Engineer: The binder covers a stretch of strands and loops on a metallophosphoesterase from Pseudomonadota, where aromatic side chains and prolines lie among charged residues.

The target sequence is: MKIALLSDLHGNLEALQACLRHACGQGAGRFAFLGDLVGYGADPGAVLDIVRAHASCGAVVVQGNHDAAILHADHTLSSDARTAIDWTRARLAQPQRDFLASLPLIVRQDAICFVHSSADAPARWTYVSDERMAERSLAAAGSTWCFSGHVHDQVLYYRGAGQGLMAFRPVPGAPIPVGAHRRWLALVGSSGQPRDGNTAAAYAVFDIGRRELVFFRVPYDHACAAAKVRAAGLPEALALTLERGE

The starting design, a helical minibinder of 74 residues, is: MAERILKGFTEKQWDFIFDFMEEYKGIKDPQEQFEALLKYVSKNTDDKEFLKILKKFSPEEREFLFRVLRGQRR

In silico complex, binder last:
């Protein structure tokens, strides 16, 4: 059983479609969407409709801070993020807003925890930016495997019998054994808005039976995605982020 | 390169690497840490192929390896 883990889609239809095609080619039969389905990107409705269809087929979907911001204004977001949220809110139909409102902040099943940010007080949207924050999240998750997004970066944290969490920088396409004798927190990266200098969409696949995790970077038509952001009249910086992966 | 080699490690070989990092993460110099890894592997497994693969790492590949193992970019 393979589960595809996508996060921080940010209304990027081209990235989402590329990741879904790639995940099918990897043999993924289940999906988890780790929040921030909207915000920044020019195709929020289309992205929501695709994720909602997956949810109706049993996909795990958790709420991110941009999803929550559609429902309740969030003044901690940057000016560009707030502009994109206002633009998005004006374009969503009521069933799409209801879908966002229905999303849990955290889901635990089968020794797995799914959460957008930190499992430690998930509604605070804490960035898991180092080993100390990762340790707090993993402890609060209480699961063998915890999967998150929010930081738009791919990192694997782990702890065995030793002291403290270790960080591992995944190499795309390289399978990593994530055995149950350790505790694991994987930050799966952003499909829709990578920020590490690589324009390719990030996601991961977890083989539950084999206890094997693979991180991926999937090329997609980021020029088209950026052109849509510009055509929508959204801030120029949001198009540049897609074109540069920064 | 080291990236392609990392894709080829077995589950047991990765498990030794993760155990090593948990015990020896305090070594700051990548070349020194790599020598400690070689000793660790030679003492804890008869996997001659693993040692052979590791001994092929150039100084630059050793630095890349420990950037990965420390969770670091660049």
């Amino acid at each position: 059983m393979k589960i595809a883990l996508l996060s921080d889609l940010h209304g990027n239809l081209e990235a989402l479609q590329a990741c879904l095609r790639h995940a099918c080619g990897q043999g993924a039969g289940r999906f988890a969407f780790l929040g921030d389905l909207v915000g920044y990107g020019a195709d929020p409705g289309a992205v929501l409709d695709i994720v909602r269809a997956h949810a109706s087929c049993g996909a795990v979907v958790v709420q991110g801070n941009h999803d929550a911001a559609i429902l309740h204004a969030d003044h901690t977001l940057s000016s560009d993020a707030r502009t994109a949220i206002d633009w998005t809110r004006a374009r969503l139909a009521q069933p799409q807003r209801d879908f966002l409102a229905s999303l849990p902040l955290i889901v635990r099943q089968d020794a797995i925890c799914f959460v957008h940010s930190s499992a430690d007080a998930p509604a605070r949207w804490t960035y898991v930016s180092d080993e100390r924050m990762a340790e707090r999240s993993l402890a609060a998750a209480g699961s063998t495997w915890c999967f998150s997004g929010h930081v738009h970066d791919q990192v694997l944290y782990y702890r065995g019998a030793g002291q403290g969490l270790m960080a591992f920088r995944p190499v795309p396409g390289a399978p990593i054994p994530v055995g149950a004798h350790r505790r694991w927190l994987a930050l799966v990266g952003s499909s829709g808005q990578p920020r590490d200098g690589n324009t390719a969409a990030a996601y991961a696949v977890f083989d539950i039976g084999r206890r094997e995790l693979v991180f991926f970077r999937v090329p997609y038509d980021h020029a088209c995605a950026a052109a849509k952001v510009r055509a929508a009249g959204l801030p120029e910086a949001l198009a540049l982020t897609l074109e540069r992966g920064e | 390169m080291a990236e392609r080699i990392l894709k080829g490690f077995t589950e047991k070989q990765w498990d030794f690497i993760f155990d090593f990092m948990e015990e020896y993460k305090g070594i700051k110099d990548p070349q020194e840490q790599f020598e400690a890894l070689l000793k660790y592997v030679s003492k804890n497994t008869d996997d001659k192929e693993f040692l052979k693969i590791l001994k092929k790492f150039s100084p630059e590949e050793r630095e890349f390896l420990f950037r990965v193992l420390r969770g670091q970019r660049r």

How does it sit on that surface?

Analyst: Its second helix lies across the target's Tyr158, Phe168, Pro177 and Arg182. The first helix reaches target Val171 and Ala174, while the fifth helix and the following loop run beside target Ala167 to Arg169. Every structure and binding outcome here comes from computation, not from experiment.

Engineer: The start is our working design. What happens with the substitutions Asp19Gln/Glu22Asp/Arg73Lys?

Analyst: Binder Asp19 and Glu22 form salt bridges with target Arg182, and binder Arg73 with target Asp153. This candidate comes out far behind in the prediction. All those bridges disappear, and the shorter Asp22 hydrogen-bonds to the backbone of target Ala161. Lost charge pairing is a likely cause, though no single substitution can be blamed.

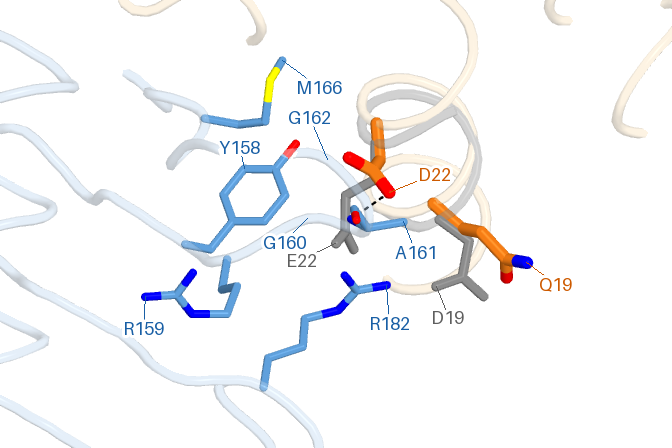
Glu22Asp and Asp19Gln near target Gly160, Ala161 and Arg182, with old side chains gray, new ones orange and target residues blue. The close-ups each come from a single predicted structure, whose polar contacts are dashed; the text follows the consensus of the predictions, so the two can differ.

Engineer: How about Lys7Met/Asp19Glu/Gly71Ala?

Analyst: Lys7 rests against target Ala174, Asp19 pairs with target Arg182, and the backbone of loop residue Gly71 hydrogen-bonds to target Ala167 and Arg169. Predicted binding is much weaker, and no reliable placement emerges. The loop may need glycine's flexibility, but the substitutions cannot be separated.

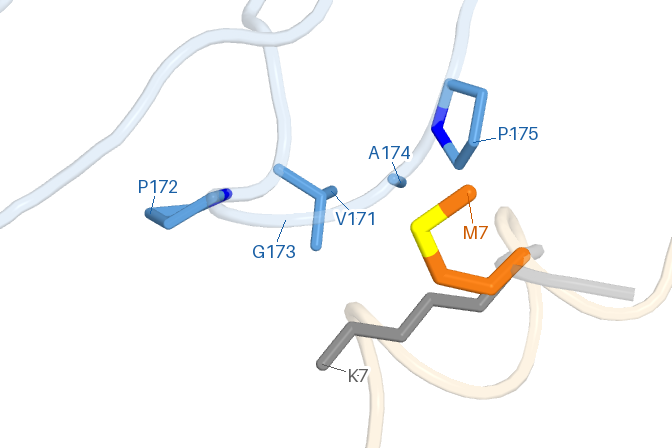
Lys7Met, overlaid on the earlier pose, beside target Gly173 and Ala174.

Engineer: And Leu6Phe, in the first helix?

Analyst: Leu6 only grazes target Val171. The substitution is predicted to impair binding. The new ring meets target Phe168 and Val171, while binder Glu3 loses target Val171 and binder Phe18 loses target Phe168. It may be displacing its neighbors in this setting.

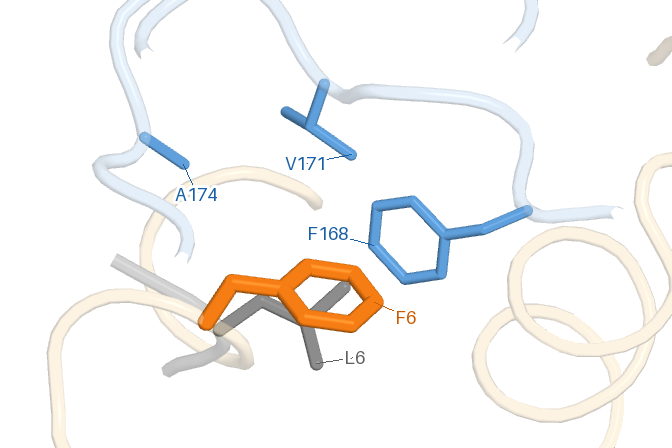
Leu6Phe with target Phe168, Val171 and Ala174.

Engineer: What does Phe18Leu do?

Analyst: Phe18, on the second helix, nestles among target Tyr158, Phe168, Ile176, Arg182 and Trp184. Leucine is predicted to diminish binding sharply. It no longer reaches target Phe168 or Ile176, which suggests that it is hydrophobic enough but fills the pocket poorly.

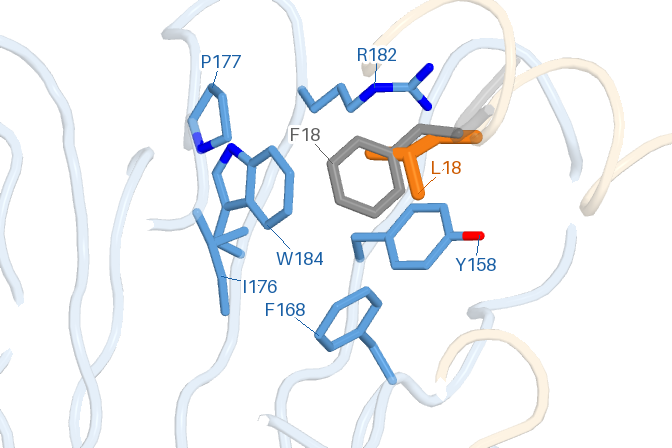
Phe18Leu among target Tyr158, Phe168, Ile176 and Trp184.

Engineer: What about Leu69Glu, in the fifth helix?

Analyst: Leu69 leans on target Phe168. The candidate comes out behind in the prediction. Glu69 merely brushes target Asp153, Val155 and Arg169, the binder shifts, and its residues 68 and 71 lose their backbone pairing with the target. A carboxylate is probably a poor cover for an aromatic ring.

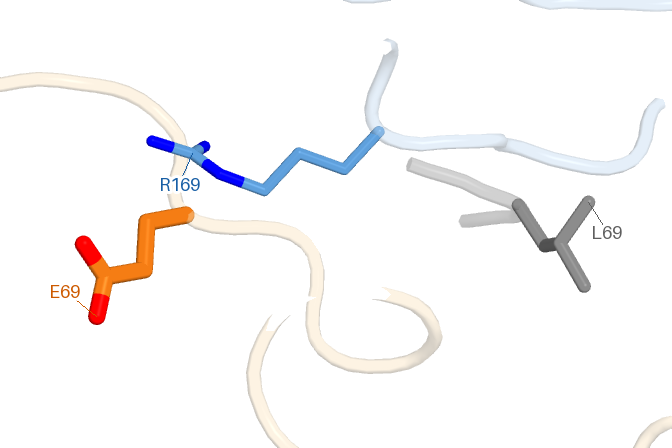
Leu69Glu near target Arg169, with the old binder overlaid on the new pose.

Engineer: And next door, Val68Asp?

Analyst: Val68 touches target Phe168 and Val171, and its backbone pairs with that of target Arg169. Predicted binding is weaker. Asp68 finds no lasting contact, the binder shifts again, and its Gly71 loses its hydrogen bonds to the target. A charge may be costly to shield from water here.

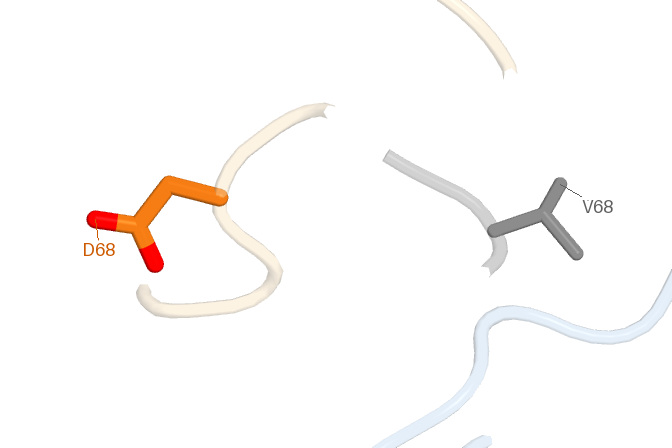
Val68Asp, with the old binder overlaid on the new pose and no target residue near enough to draw.

Engineer: How does Arg73Asn fare?

Analyst: Arg73, in the binder's tail, pairs with target Asp153 and touches Asp196, but sits near the like-charged target Arg169. Predicted binding is essentially unchanged, so the working design stays. Asn73 hydrogen-bonds to that arginine, and this bond, with less repulsion, may offset the lost salt bridge.

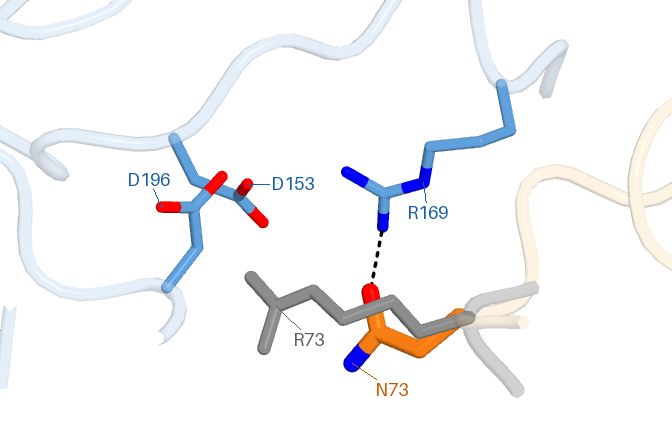
Arg73Asn with target Asp153, Arg169 and Asp196.

Engineer: What of Glu11Val/Phe18Val/Glu22Leu, all on the second helix?

Analyst: Glu11 lies against target Pro177, Phe18 fills its pocket, and Glu22 engages target Tyr158, Gly160 and Arg182. Together the substitutions are predicted to impair binding severely, leaving no trustworthy pose. Shrinking the pocket residue while removing a salt bridge plausibly undermines the whole helix's grip.

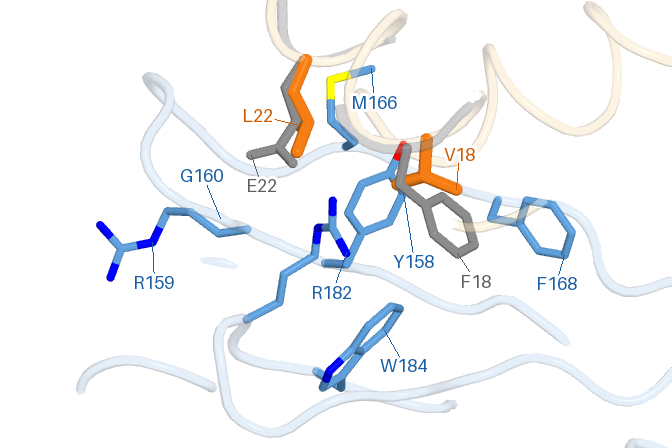
Glu22Leu and Phe18Val, overlaid on the earlier pose, near target Tyr158, Gly160 and Arg182.

Engineer: And Leu6Tyr/Asp15Glu/Phe18Leu?

Analyst: Leu6 skims target Val171, Asp15 bonds to target His181 and Arg182, and Phe18 occupies the pocket. This candidate falls far behind in the prediction, with no dependable placement. Phe18Leu was very costly alone and could suffice, so we learn little about its companions.

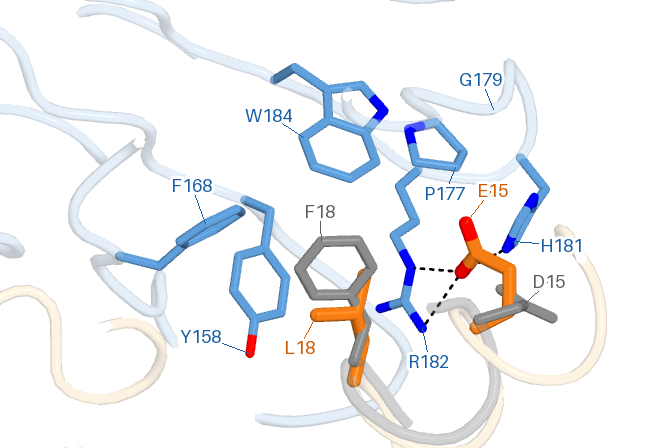
Phe18Leu and Asp15Glu with target Tyr158, His181, Arg182 and Trp184.

Engineer: What happens with Leu6Trp/Phe18Ile/Gly71Glu?

Analyst: These alter the light touch on target Val171, the pocket contact, and the backbone link to target Ala167, respectively. Predicted binding is far weaker, and the binder's position becomes uncertain. Poor pocket filling or a strained loop could be responsible, but there are no contacts to check.

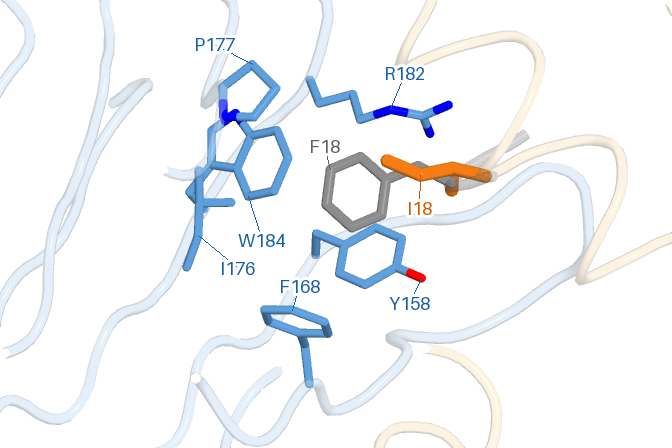
Phe18Ile among target Tyr158, Phe168, Ile176 and Trp184.

Engineer: How about Val68Gln?

Analyst: It replaces the valine lying against target Phe168 and Val171. The prediction comes out about level, and valine stays. Gln68 keeps the backbone pairing with target Arg169, rests against that residue and adds a hydrogen bond to its backbone. Those gains seem to balance the lost hydrophobic contact.

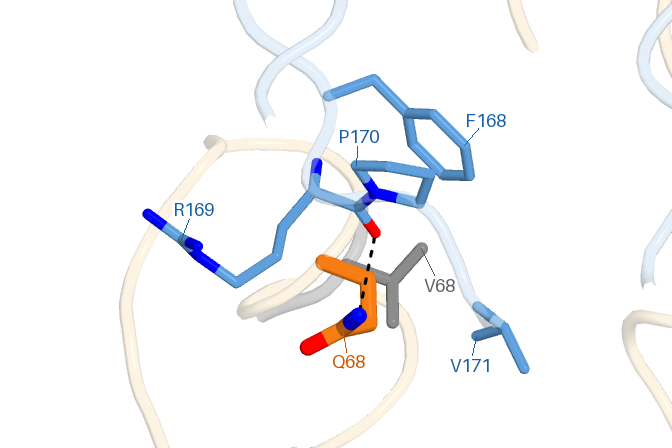
Val68Gln beside target Phe168, Arg169 and Val171.

Engineer: And Leu6Met/Val68Glu/Arg73Ala?

Analyst: Leu6 is at the edge of target Val171, Val68 covers it and Phe168, and Arg73 bridges to target Asp153. The combination is predicted to diminish binding greatly. Met6 contacts target Val171 and Glu68 lies along target Arg169, but Ala73 makes no bridge and binder Gly71 loses its bond to that arginine. An acid at 68 again looks unhelpful, although it is not isolated here.

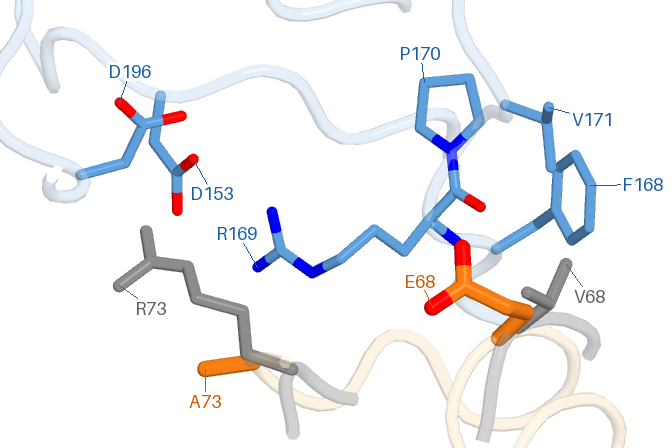
Val68Glu and Arg73Ala with target Asp153, Phe168 and Arg169.

Engineer: What does Glu3Met/Leu6Ile/Phe18Trp give?

Analyst: Glu3 touches target Val171, Leu6 hardly does, and Phe18 sits in the pocket by target Trp184. Predicted binding is much weaker. Yet Trp18 reaches the same pocket residues, Met3 keeps its predecessor's contact, and the only loss elsewhere is between binder Glu22 and target Tyr158. The contacts don't explain so large a drop, though tryptophan may be too bulky.

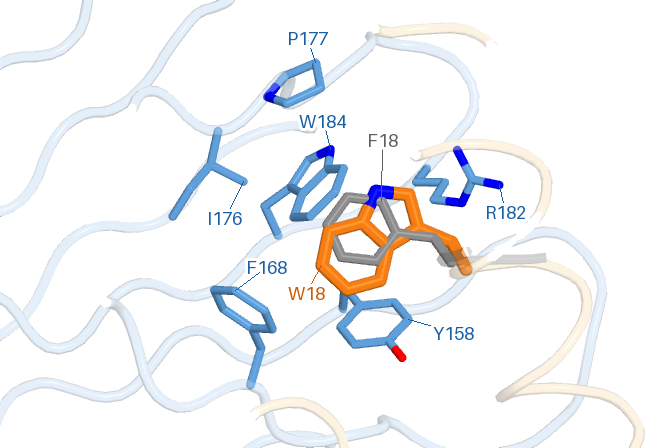
Phe18Trp among target Tyr158, Phe168, Arg182 and Trp184.

Engineer: What about Leu6Phe/Lys7Phe/Arg73Lys?

Analyst: Leu6 grazes target Val171, Lys7 meets target Ala174, and Arg73 pairs with target Asp153. This candidate comes out ahead in the prediction and becomes the working design. Phe6 settles on target Val171, Phe7 spreads over target Gly173 and Ala174, and Lys73 makes only glancing contact. The rings plausibly cover that loop's small residues better. Leu6Phe alone lost ground, so context matters, but no one substitution earns the credit.

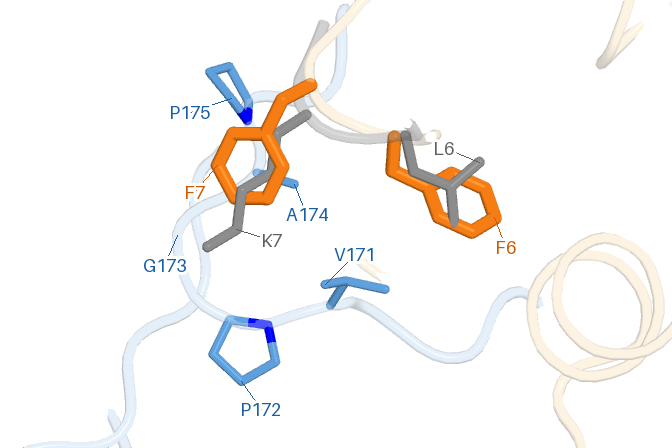
Lys7Phe and Leu6Phe against target Val171, Gly173 and Ala174.

Engineer: On that background, how does Val68Asn do?

Analyst: Val68 still contacts target Phe168 and Val171 and pairs with the backbone of target Arg169. Asparagine is predicted to boost binding, and it joins the working design. It keeps that pairing, lies against the arginine and adds a hydrogen bond to its backbone. Meanwhile, binder Phe6 takes over from Phe18 in touching target Phe168. An amide can donate a hydrogen bond where aspartate cannot, which probably helps. Glutamine made similar contacts without a gain, so either shorter reach or the new background may matter.

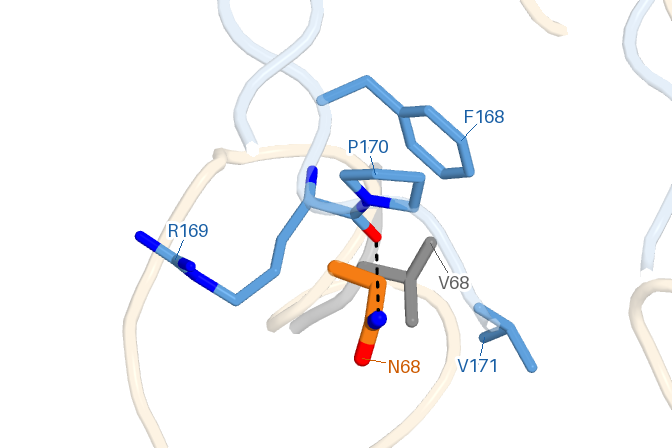
Val68Asn beside target Phe168, Arg169 and Val171.

Engineer: And Gln31Lys/Lys52Glu/Gln72Glu?

Analyst: Gln31 and Lys52, on the third and fourth helices, have no persistent target contact, while Gln72 bonds through its backbone to target Arg169. Predicted binding holds about steady, and the substitutions are not kept. Glu72 retains that bond and the others stay out of contact, so these side chains probably contribute little to the interface.

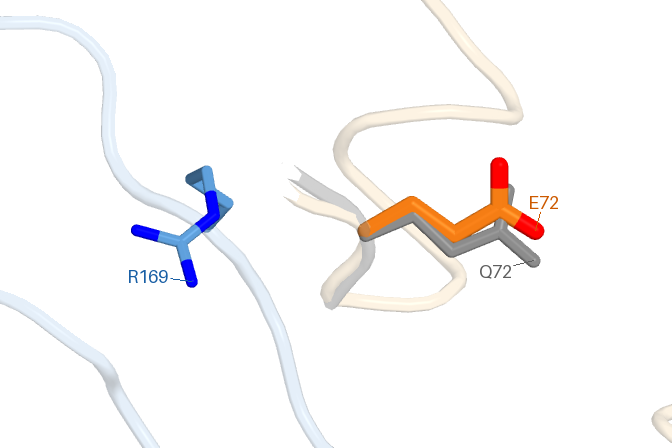
Gln72Glu next to target Arg169.

Engineer: What happens with Trp14Leu?

Analyst: Trp14, on the second helix, spans target Phe168 and Pro177. Leucine is predicted to impair binding heavily, and no credible pose remains. It is presumably too small to bridge those rings as the broad indole does.

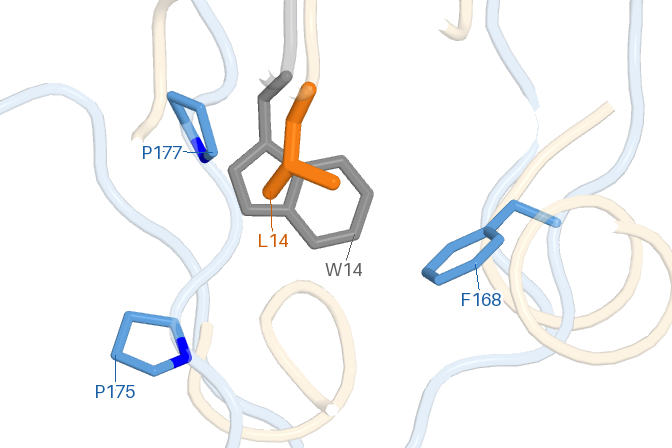
Trp14Leu, overlaid on the earlier pose, near target Phe168, Pro175 and Pro177.

Engineer: Which design is best overall?

Analyst: The one carrying Leu6Phe/Lys7Phe/Val68Asn/Arg73Lys. Its predicted binding is far stronger than the start's, with a confidently modelled interface in which Lys73 now forms a salt bridge with target Asp153.

Its sequence is: MAERIFFGFTEKQWDFIFDFMEEYKGIKDPQEQFEALLKYVSKNTDDKEFLKILKKFSPEEREFLFRNLRGQKR

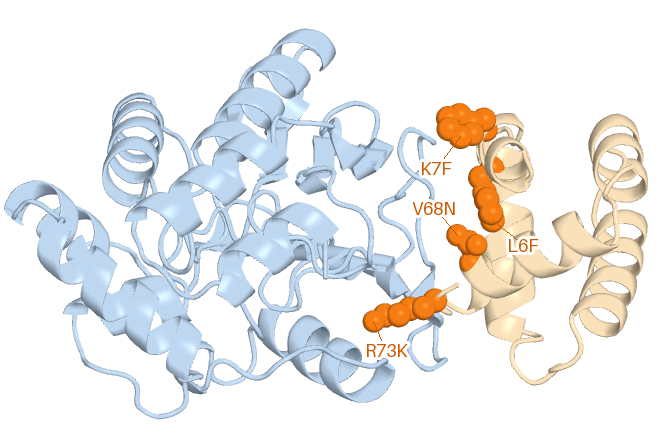
The final complex, with the target pale blue, the binder pale orange and the side chains that differ from the start as orange spheres.

Engineer: So what does this target want from a binder?

Analyst: The predictions favor aromatic anchors on the second helix: tryptophan at 14 across target Phe168 and Pro177, and phenylalanine at 18 among target Tyr158, Ile176 and Trp184. They also favor keeping binder Asp15, Asp19 and Glu22 around target Arg182, and Gly71 against target Ala167, although that evidence comes from combined substitutions.

Phenylalanines at 6 and 7 suit the target loop from Val171 to Ala174 when introduced together with Lys73. Position 68 does best with a short neutral amide bonding to the backbone of target Arg169, and position 69 with hydrophobic leucine on target Phe168. Position 73 tolerates a neutral polar residue. The predictions argue against shrinking either anchor, against acids at 68 or 69 and, less certainly, against enlarging the ring at 18.